# Fitting a helical minibinder to a DUF2442 protein

A binder for this site on a bacterial DUF2442 domain-containing protein faces a mixed chemical problem. The target's strands display arginines, histidines and acidic side chains, while its loops expose nonpolar groups, including a phenylalanine. Covering such a surface displaces water, so the binder must offer suitable partners to charged and greasy groups alike.

The target sequence is: MIAQLNEAAVLHIRFDGRSFDIPLADLDVGHLSSNEEVKRALAGYLNVPEVKFRDYTVDRHERGNLTVRPEAVFG

The starting binder, 81 residues long, meets the target with two helices: SKIIVNKKQVEILKEIVAILAKRVDEALEIYGDEQKIGKENDGDKEIVEEMKKIFAKAETEFKIYYALADDLAHIARQNLQ

Computed backbone of the complex, before any changes:
């Protein structure tokens, strides 16, 4: 939750009807990690195939937080 | 610079952040729903264009709500010491 009281950077994702806030340290990624590195680490953490995040993008926020979310890839 | 607020104001900020965080998740859910609908109806230009419009609105709201929630949470955290 972005309402977390610690200042450690997190990745936020709404996936499979659930919300996750995962410390970036637990994913071994940071603000310099590529979108693919972030999505690969996330897939491993959630124990799902990397292809699940093929059509997802990474939003990078001012204080170092990340959000992984679906991208408009239709039409 | 540090914004100083009292204990009552900290509690109000926490409540507002919770509301904004819920709005962020609602916008993120819309992304998933609209991406699925758009893919399932990619041969129907009218449906796809409507889904793109809804997606763009959700993206705008997500970015605004996230930035505001993050700023208010930051202020609240600064006042817990």
């Amino acid at each position: 939750m972005i309402a977390q009281l610690n200042e450690a950077a997190v990745l936020h994702i709404r996936f499979d009807g659930r919300s996750f806030d995962i410390p970036l340290a637990d994913l071994d990624v940071g603000h310099l990690s590529s979108n693919e590195e972030v999505k690969r680490a996330l897939a491993g953490y959630l124990n799902v195939p990397e292809v699940k995040f093929r059509d997802y993008t990474v939003d990078r926020h001012e204080r170092g937080n990340l959000t992984v979310r679906p991208e408009a890839v239709f039409g | 610079s540090k914004i100083i607020v009292n204990k009552k104001q900290v509690e109000i900020l926490k409540e507002i952040v919770a509301i904004l965080a819920k709005r962020v998740d609602e916008a993120l859910e819309i992304y998933g729903d609209e991406q699925k609908i758009g893919k399932e109806n990619d041969g129907d230009k009218e449906i796809v264009e409507e889904m793109k419009k809804i997606f763009a609105k959700a993206e705008t709201e997500f970015k605004i709500y996230y930035a505001l929630a993050d700023d208010l949470a930051h202020i609240a955290r600064q006042n817990l010491q």

All structures here, and all gains, losses and ties in binding, are computed estimates rather than measurements. Each round makes one edit to the working design, the best sequence up to that point, and is judged against it.

## The strand face and its margin

Round 1 makes the edit Y66L in the binder's second helix, where Tyr66 rests against the target's Ile2 and His61 and hydrogen-bonds to Asn65. The sequence containing Y66L is predicted to bind the target more loosely. Leu66 touches target Met1 and His61, but the Ile2 contact and the hydrogen bond are gone, and the binder's Phe62 loses touch with His61. Leucine has neither a ring nor a hydroxyl, so it probably serves this partly polar patch less well. Tyr66 stays.

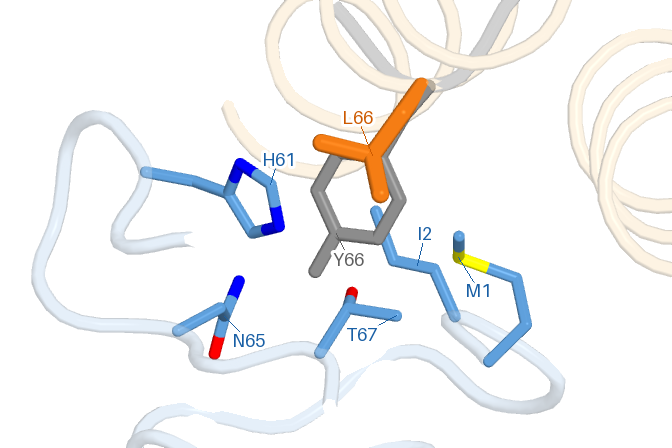
Y66L is shown with the old side chain in gray, the new one in orange, and target Met1, Ile2, His61, Asn65 and Thr67 in blue. Here and below, any dashes link polar atoms that lie close in one sampled model; the text goes by what most predictions agree on, which may be fewer bonds.

Round 2 tries E29D in the first helix, where Glu29 forms a salt bridge with target Arg14. The model suggests that E29D leaves affinity higher than before. Asp29 keeps the bridge and also lies against the arginine. Being one methylene shorter, it may hold the same charge in a snugger position, with less flexibility to lose on binding. E29D enters the working design.

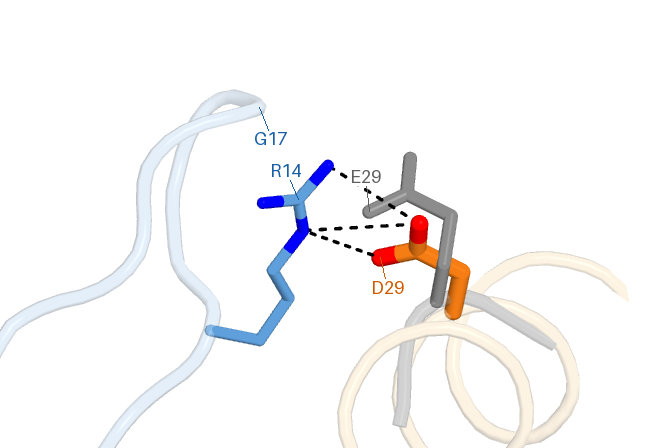
E29D is shown with target Arg14 and Gly17.

Round 3 brings E34L to the same helix, where Glu34 only grazes target Phe74. Adding E34L is expected to make binding tighter. Leu34 hardly reaches Phe74 either, so direct contact does not explain the gain. Elsewhere, binder Val17, Val24 and Glu59 settle against target Ile2, Met1 and Arg69, respectively, while binder Ala21 leaves Met1. Leucine may steady the helix or slightly alter how it sits. The edit is carried forward.

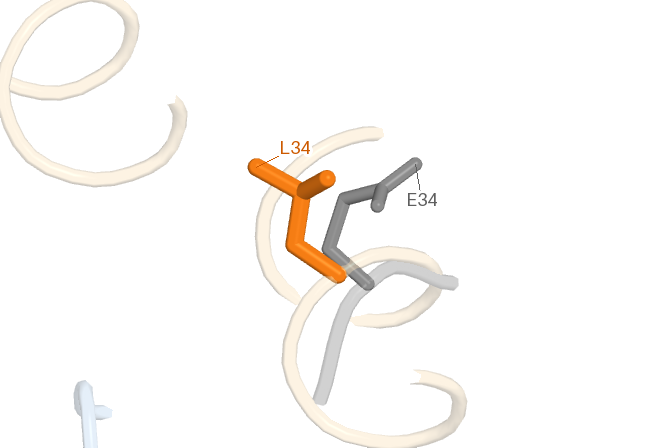
E34L is shown with no target residue near enough to draw.

## The target's amino-terminal loop

Round 4 tests R77Q near the end of the second helix. Arg77 lies against target Leu5 and Asn6, hydrogen-bonds to the Asn6 backbone, and sits near the like charge of target Arg63. With R77Q in place, the binder is predicted to bind about as before. Gln77 touches the same loop residues and hydrogen-bonds to their backbones, suggesting that a neutral polar group can do this job. The working design keeps Arg77.

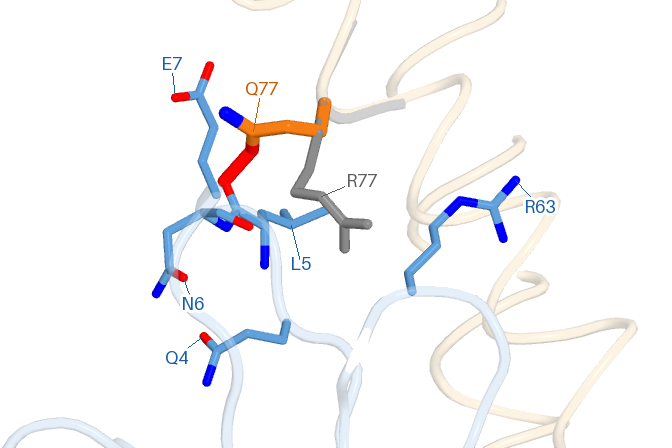
R77Q is shown with target Gln4, Leu5, Asn6, Glu7 and Arg63.

Round 5 makes K14I in the first helix, where Lys14 leans on target Leu5. The sequence containing K14I binds with essentially unchanged predicted tightness. Ile14 finds no lasting partner on the target, which implies that the lysine's contact is worth little. The edit is set aside.

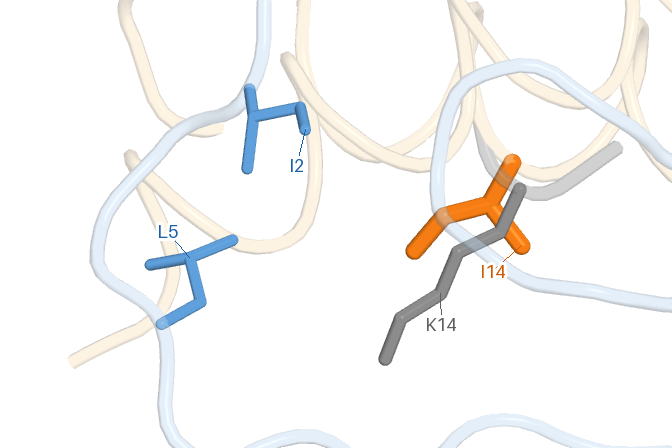
K14I is shown with target Ile2 and Leu5.

Round 6 returns to binder Arg77, still beside target Leu5 and Asn6, with R77Y. The model suggests that affinity stays about where it was. Tyr77 lies along Leu5, Asn6 and Glu7 without the backbone hydrogen bond, and its broad ring may make up for that loss. Arg77 remains.

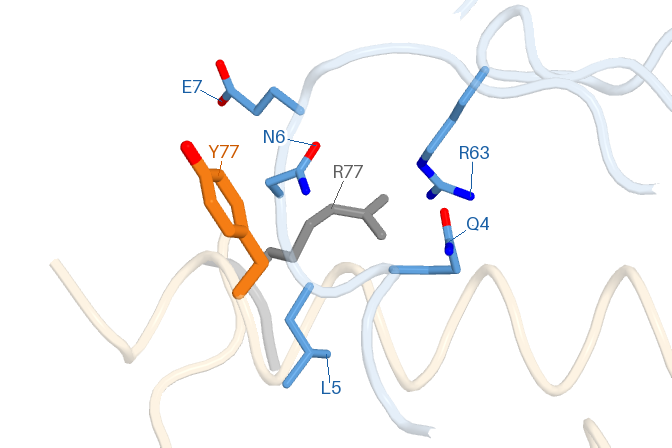
R77Y is shown with target Gln4 through Glu7, and Arg63.

## Around the target's last strand and tail

Round 7 tries K52R in the second helix, where Lys52 rests on target Phe74. Adding K52R is expected to make little difference to binding. Arg52 meets the same ring, probably because both side chains offer a hydrocarbon stem beneath a charged tip. Lys52 is retained.

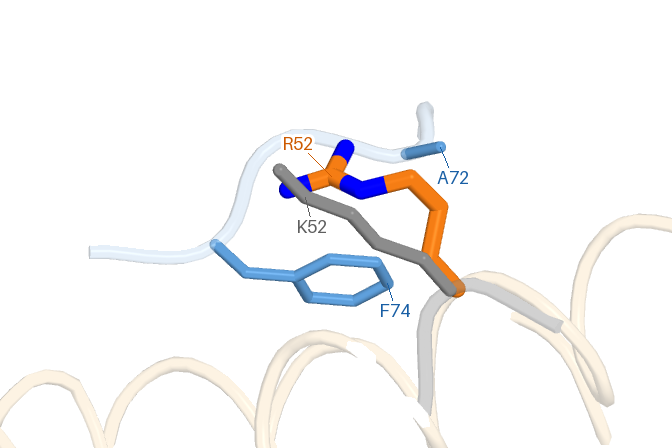
K52R is shown with target Ala72 and Phe74.

Round 8 applies the same exchange, K39R, to the first helix, where Lys39 forms a salt bridge with target Asp55. Once it carries K39R, the binder is predicted to hold the target much as before. Arg39 preserves the bridge, so either positive group appears adequate. The working design is unchanged.

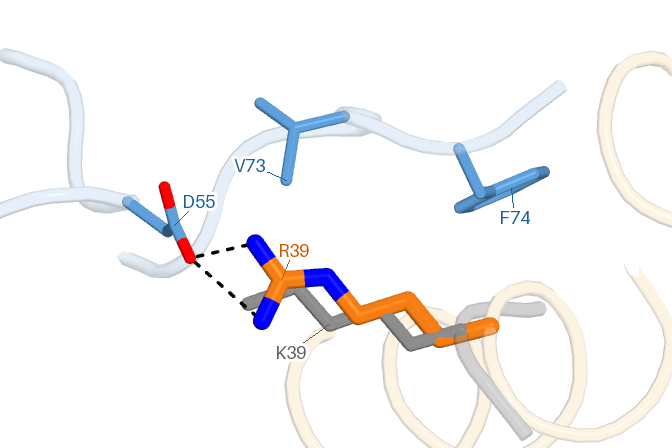
K39R is shown with target Asp55, Val73 and Phe74.

Round 9 makes Y31M in the first helix, where Tyr31 presses against target Arg69 and Pro70. The sequence containing Y31M is predicted to bind far more tightly. Met31 touches only Arg69, but distant contacts shift. Binder Arg77 gains a salt bridge to target Glu7, and binder Leu80 reaches target Ala3. Meanwhile, binder Lys63 nears the like charge of Arg69, binder Lys14 leaves target Leu5, and binder Val24 and Tyr66 leave target Met1.

A slim, flexible methionine may fit beside Arg69 more easily than a rigid ring, letting the helices settle differently, although these mixed changes do not fully explain so large a gain. Y31M joins the working design.

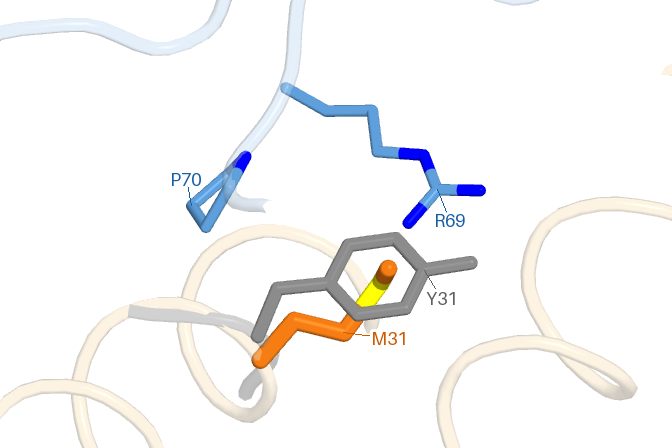
Y31M is shown with target Arg69 and Pro70.

Round 10 tests Q35V one turn along the helix, where Gln35 hydrogen-bonds to the target backbone at Asp55 and Glu71. The model suggests that Q35V leaves affinity roughly level. Val35 gives up those bonds and meets target Phe74, while binder Lys39 and Phe55 lose contact with that residue and binder Lys52 gains a hydrogen bond to its backbone. The gains and losses plausibly cancel. Gln35 stays.

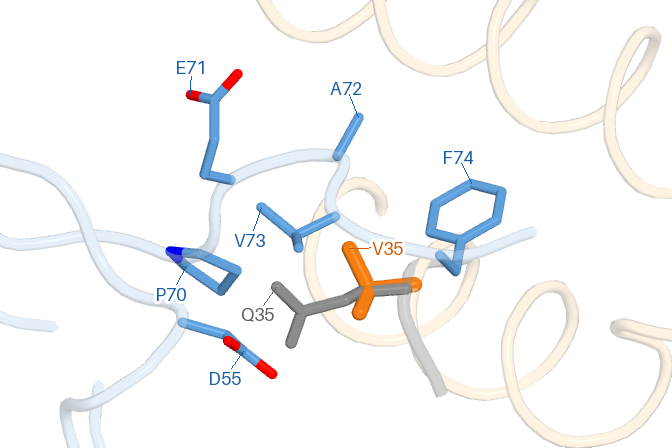
Q35V is shown with target Asp55 and Pro70 through Phe74.

## Charged partners at Glu7 and Arg69 of the target

Round 11 makes R77K, with binder Arg77 now paired with target Glu7. Adding R77K is expected to leave binding about the same. Lys77 forgoes the salt bridge, touches target Leu5 and hydrogen-bonds to the backbone of Gln4 and Asn6. This loop seems to offer alternative contacts of similar value, which would also account for the glutamine and tyrosine results. Arg77 is kept.

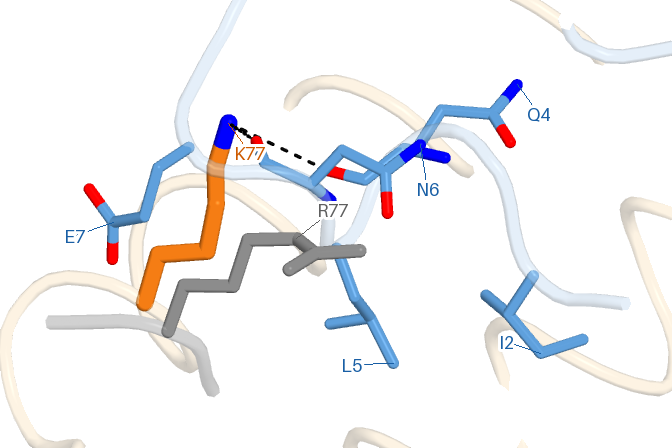
R77K is shown with target Ile2 and Gln4 through Glu7.

Round 12 tries M31R, where binder Met31 lies against target Arg69. With M31R in place, the binder is predicted to bind far more loosely. No reliable arrangement of the complex emerges, so the new contacts cannot be described. A likely cause is repulsion from Arg69, which neither neutral methionine nor tyrosine would suffer. Met31 remains.

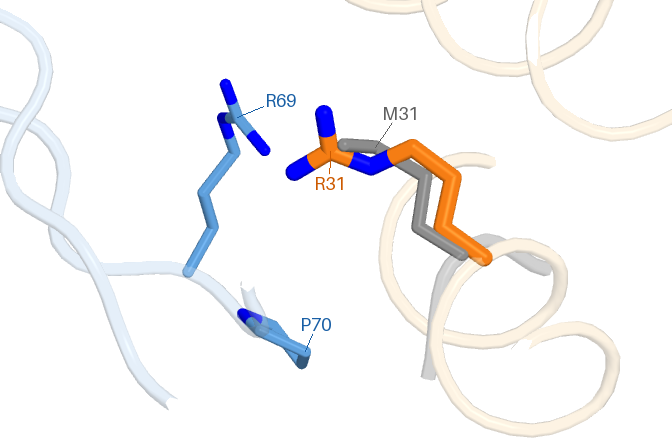
M31R is shown with target Arg69 and Pro70.

## The surroundings of target Phe74

Round 13 makes D42T in the loop between the binder's helices, where Asp42 just brushes target Phe74 and Gly75. The sequence containing D42T is predicted to bind about as tightly as the working design. Thr42 is equally peripheral, suggesting that the negative charge contributes little here. The edit is not kept.

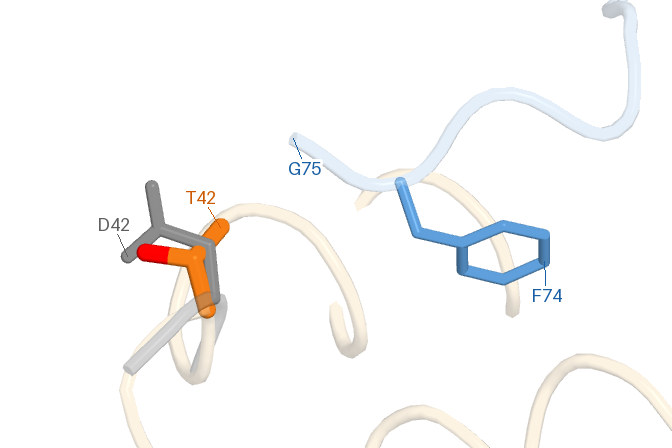
D42T is shown with target Phe74 and Gly75.

Round 14 tests M51W in the second helix, where Met51 sits against target Phe74. The model suggests that M51W lowers affinity. Trp51 still meets Phe74, and binder Gln35 gains contact with target Pro70, but binder Lys39 parts from Phe74 and binder Leu80 from target Ala3. The bulky, rigid indole may crowd a space that methionine fills comfortably. Met51 stays.

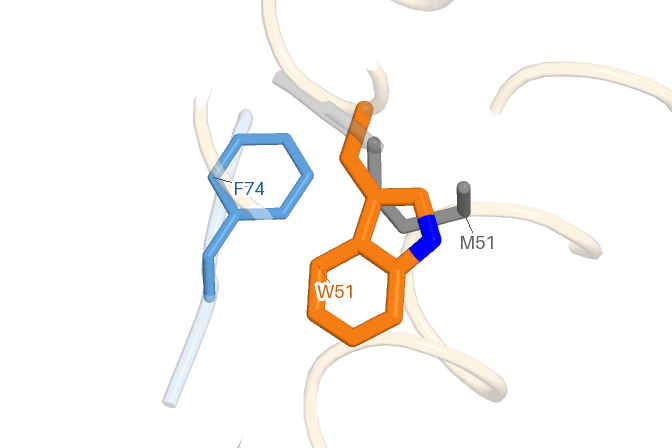
M51W is shown with target Phe74.

Round 15 tries L34M, where binder Leu34 makes only glancing contact with target Phe74. Adding L34M is expected to make no appreciable difference to binding. Met34 is similarly remote, and the distant bridge from binder Arg77 to target Glu7 lapses without evident cost. Since methionine matches leucine, which outperforms glutamate, this position may simply prefer an uncharged, helix-friendly residue. Leu34 is retained.

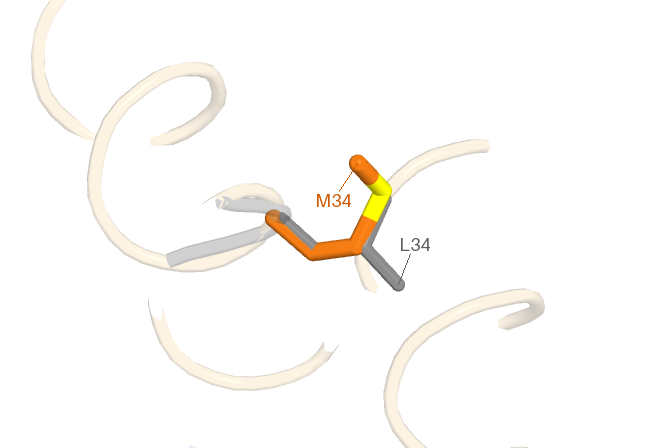
L34M is shown with no target residue close enough to include.

Round 16 makes D42E, with binder Asp42 again at the fringe of target Phe74 and Gly75. Once it carries D42E, the binder is predicted to bind much as it did. The longer Glu42 engages the target no further, consistent with the indifference to threonine at this position. Asp42 stays.

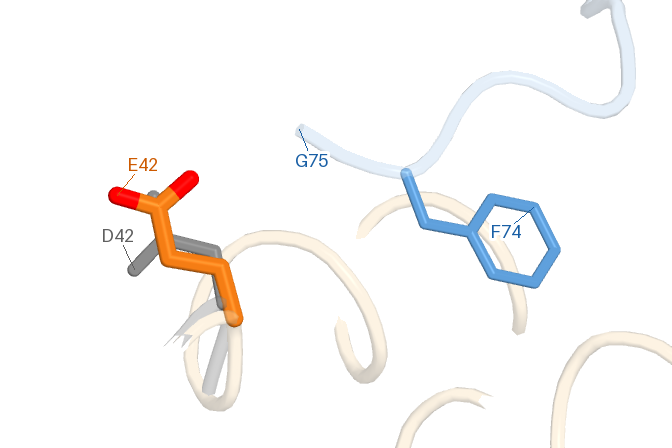
D42E is shown with target Phe74 and Gly75.

## The whole interface

The best design overall carries E29D, Y31M and E34L. Its complex is modelled with confidence, and its predicted binding is far better than that of the starting design.

Its sequence is: SKIIVNKKQVEILKEIVAILAKRVDEALDIMGDLQKIGKENDGDKEIVEEMKKIFAKAETEFKIYYALADDLAHIARQNLQ

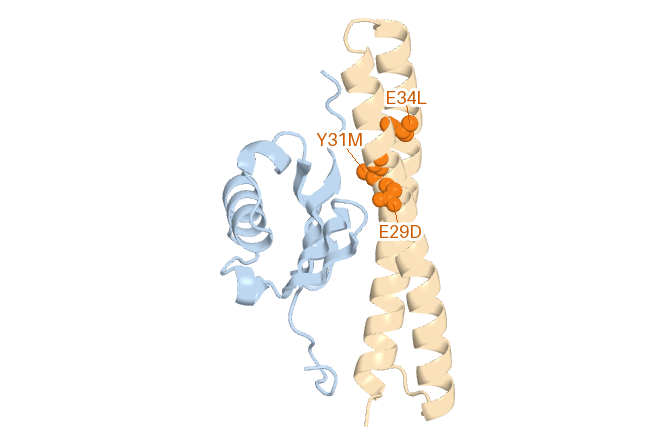
The whole complex shows the target in pale blue and the binder in pale orange, with side chains that differ from the start as orange spheres.

Along the target's strands, the predictions favor acidic partners for the arginines, with uncharged side chains lying alongside. A short acid at binder position 29 suits target Arg14, and a flexible, neutral methionine at 31 suits target Arg69. Tyrosine is preferred to leucine at 66, beside target His61. Other binder residues support the modelled interface but are untested by edits: Asp25 hydrogen-bonds to target His12 and Ser19, Leu28 and Phe62 cover target Thr67, Glu59 pairs with target Arg69, and Asp70, Asp71 and His74 engage target Arg63.

Around target Phe74, the predictions favor methionine at binder position 51, alongside the untested Phe55, and leucine or methionine at the outlying position 34. Lysine and arginine serve equally at 52, and at 39 opposite target Asp55. Binder positions 14, 35, 42 and 77 tolerate the alternatives tried. The choices to avoid are a bulky ring at 31 or 51, leucine at 66, glutamate at 29 or 34 and, most of all, arginine at 31 beside the target's Arg69.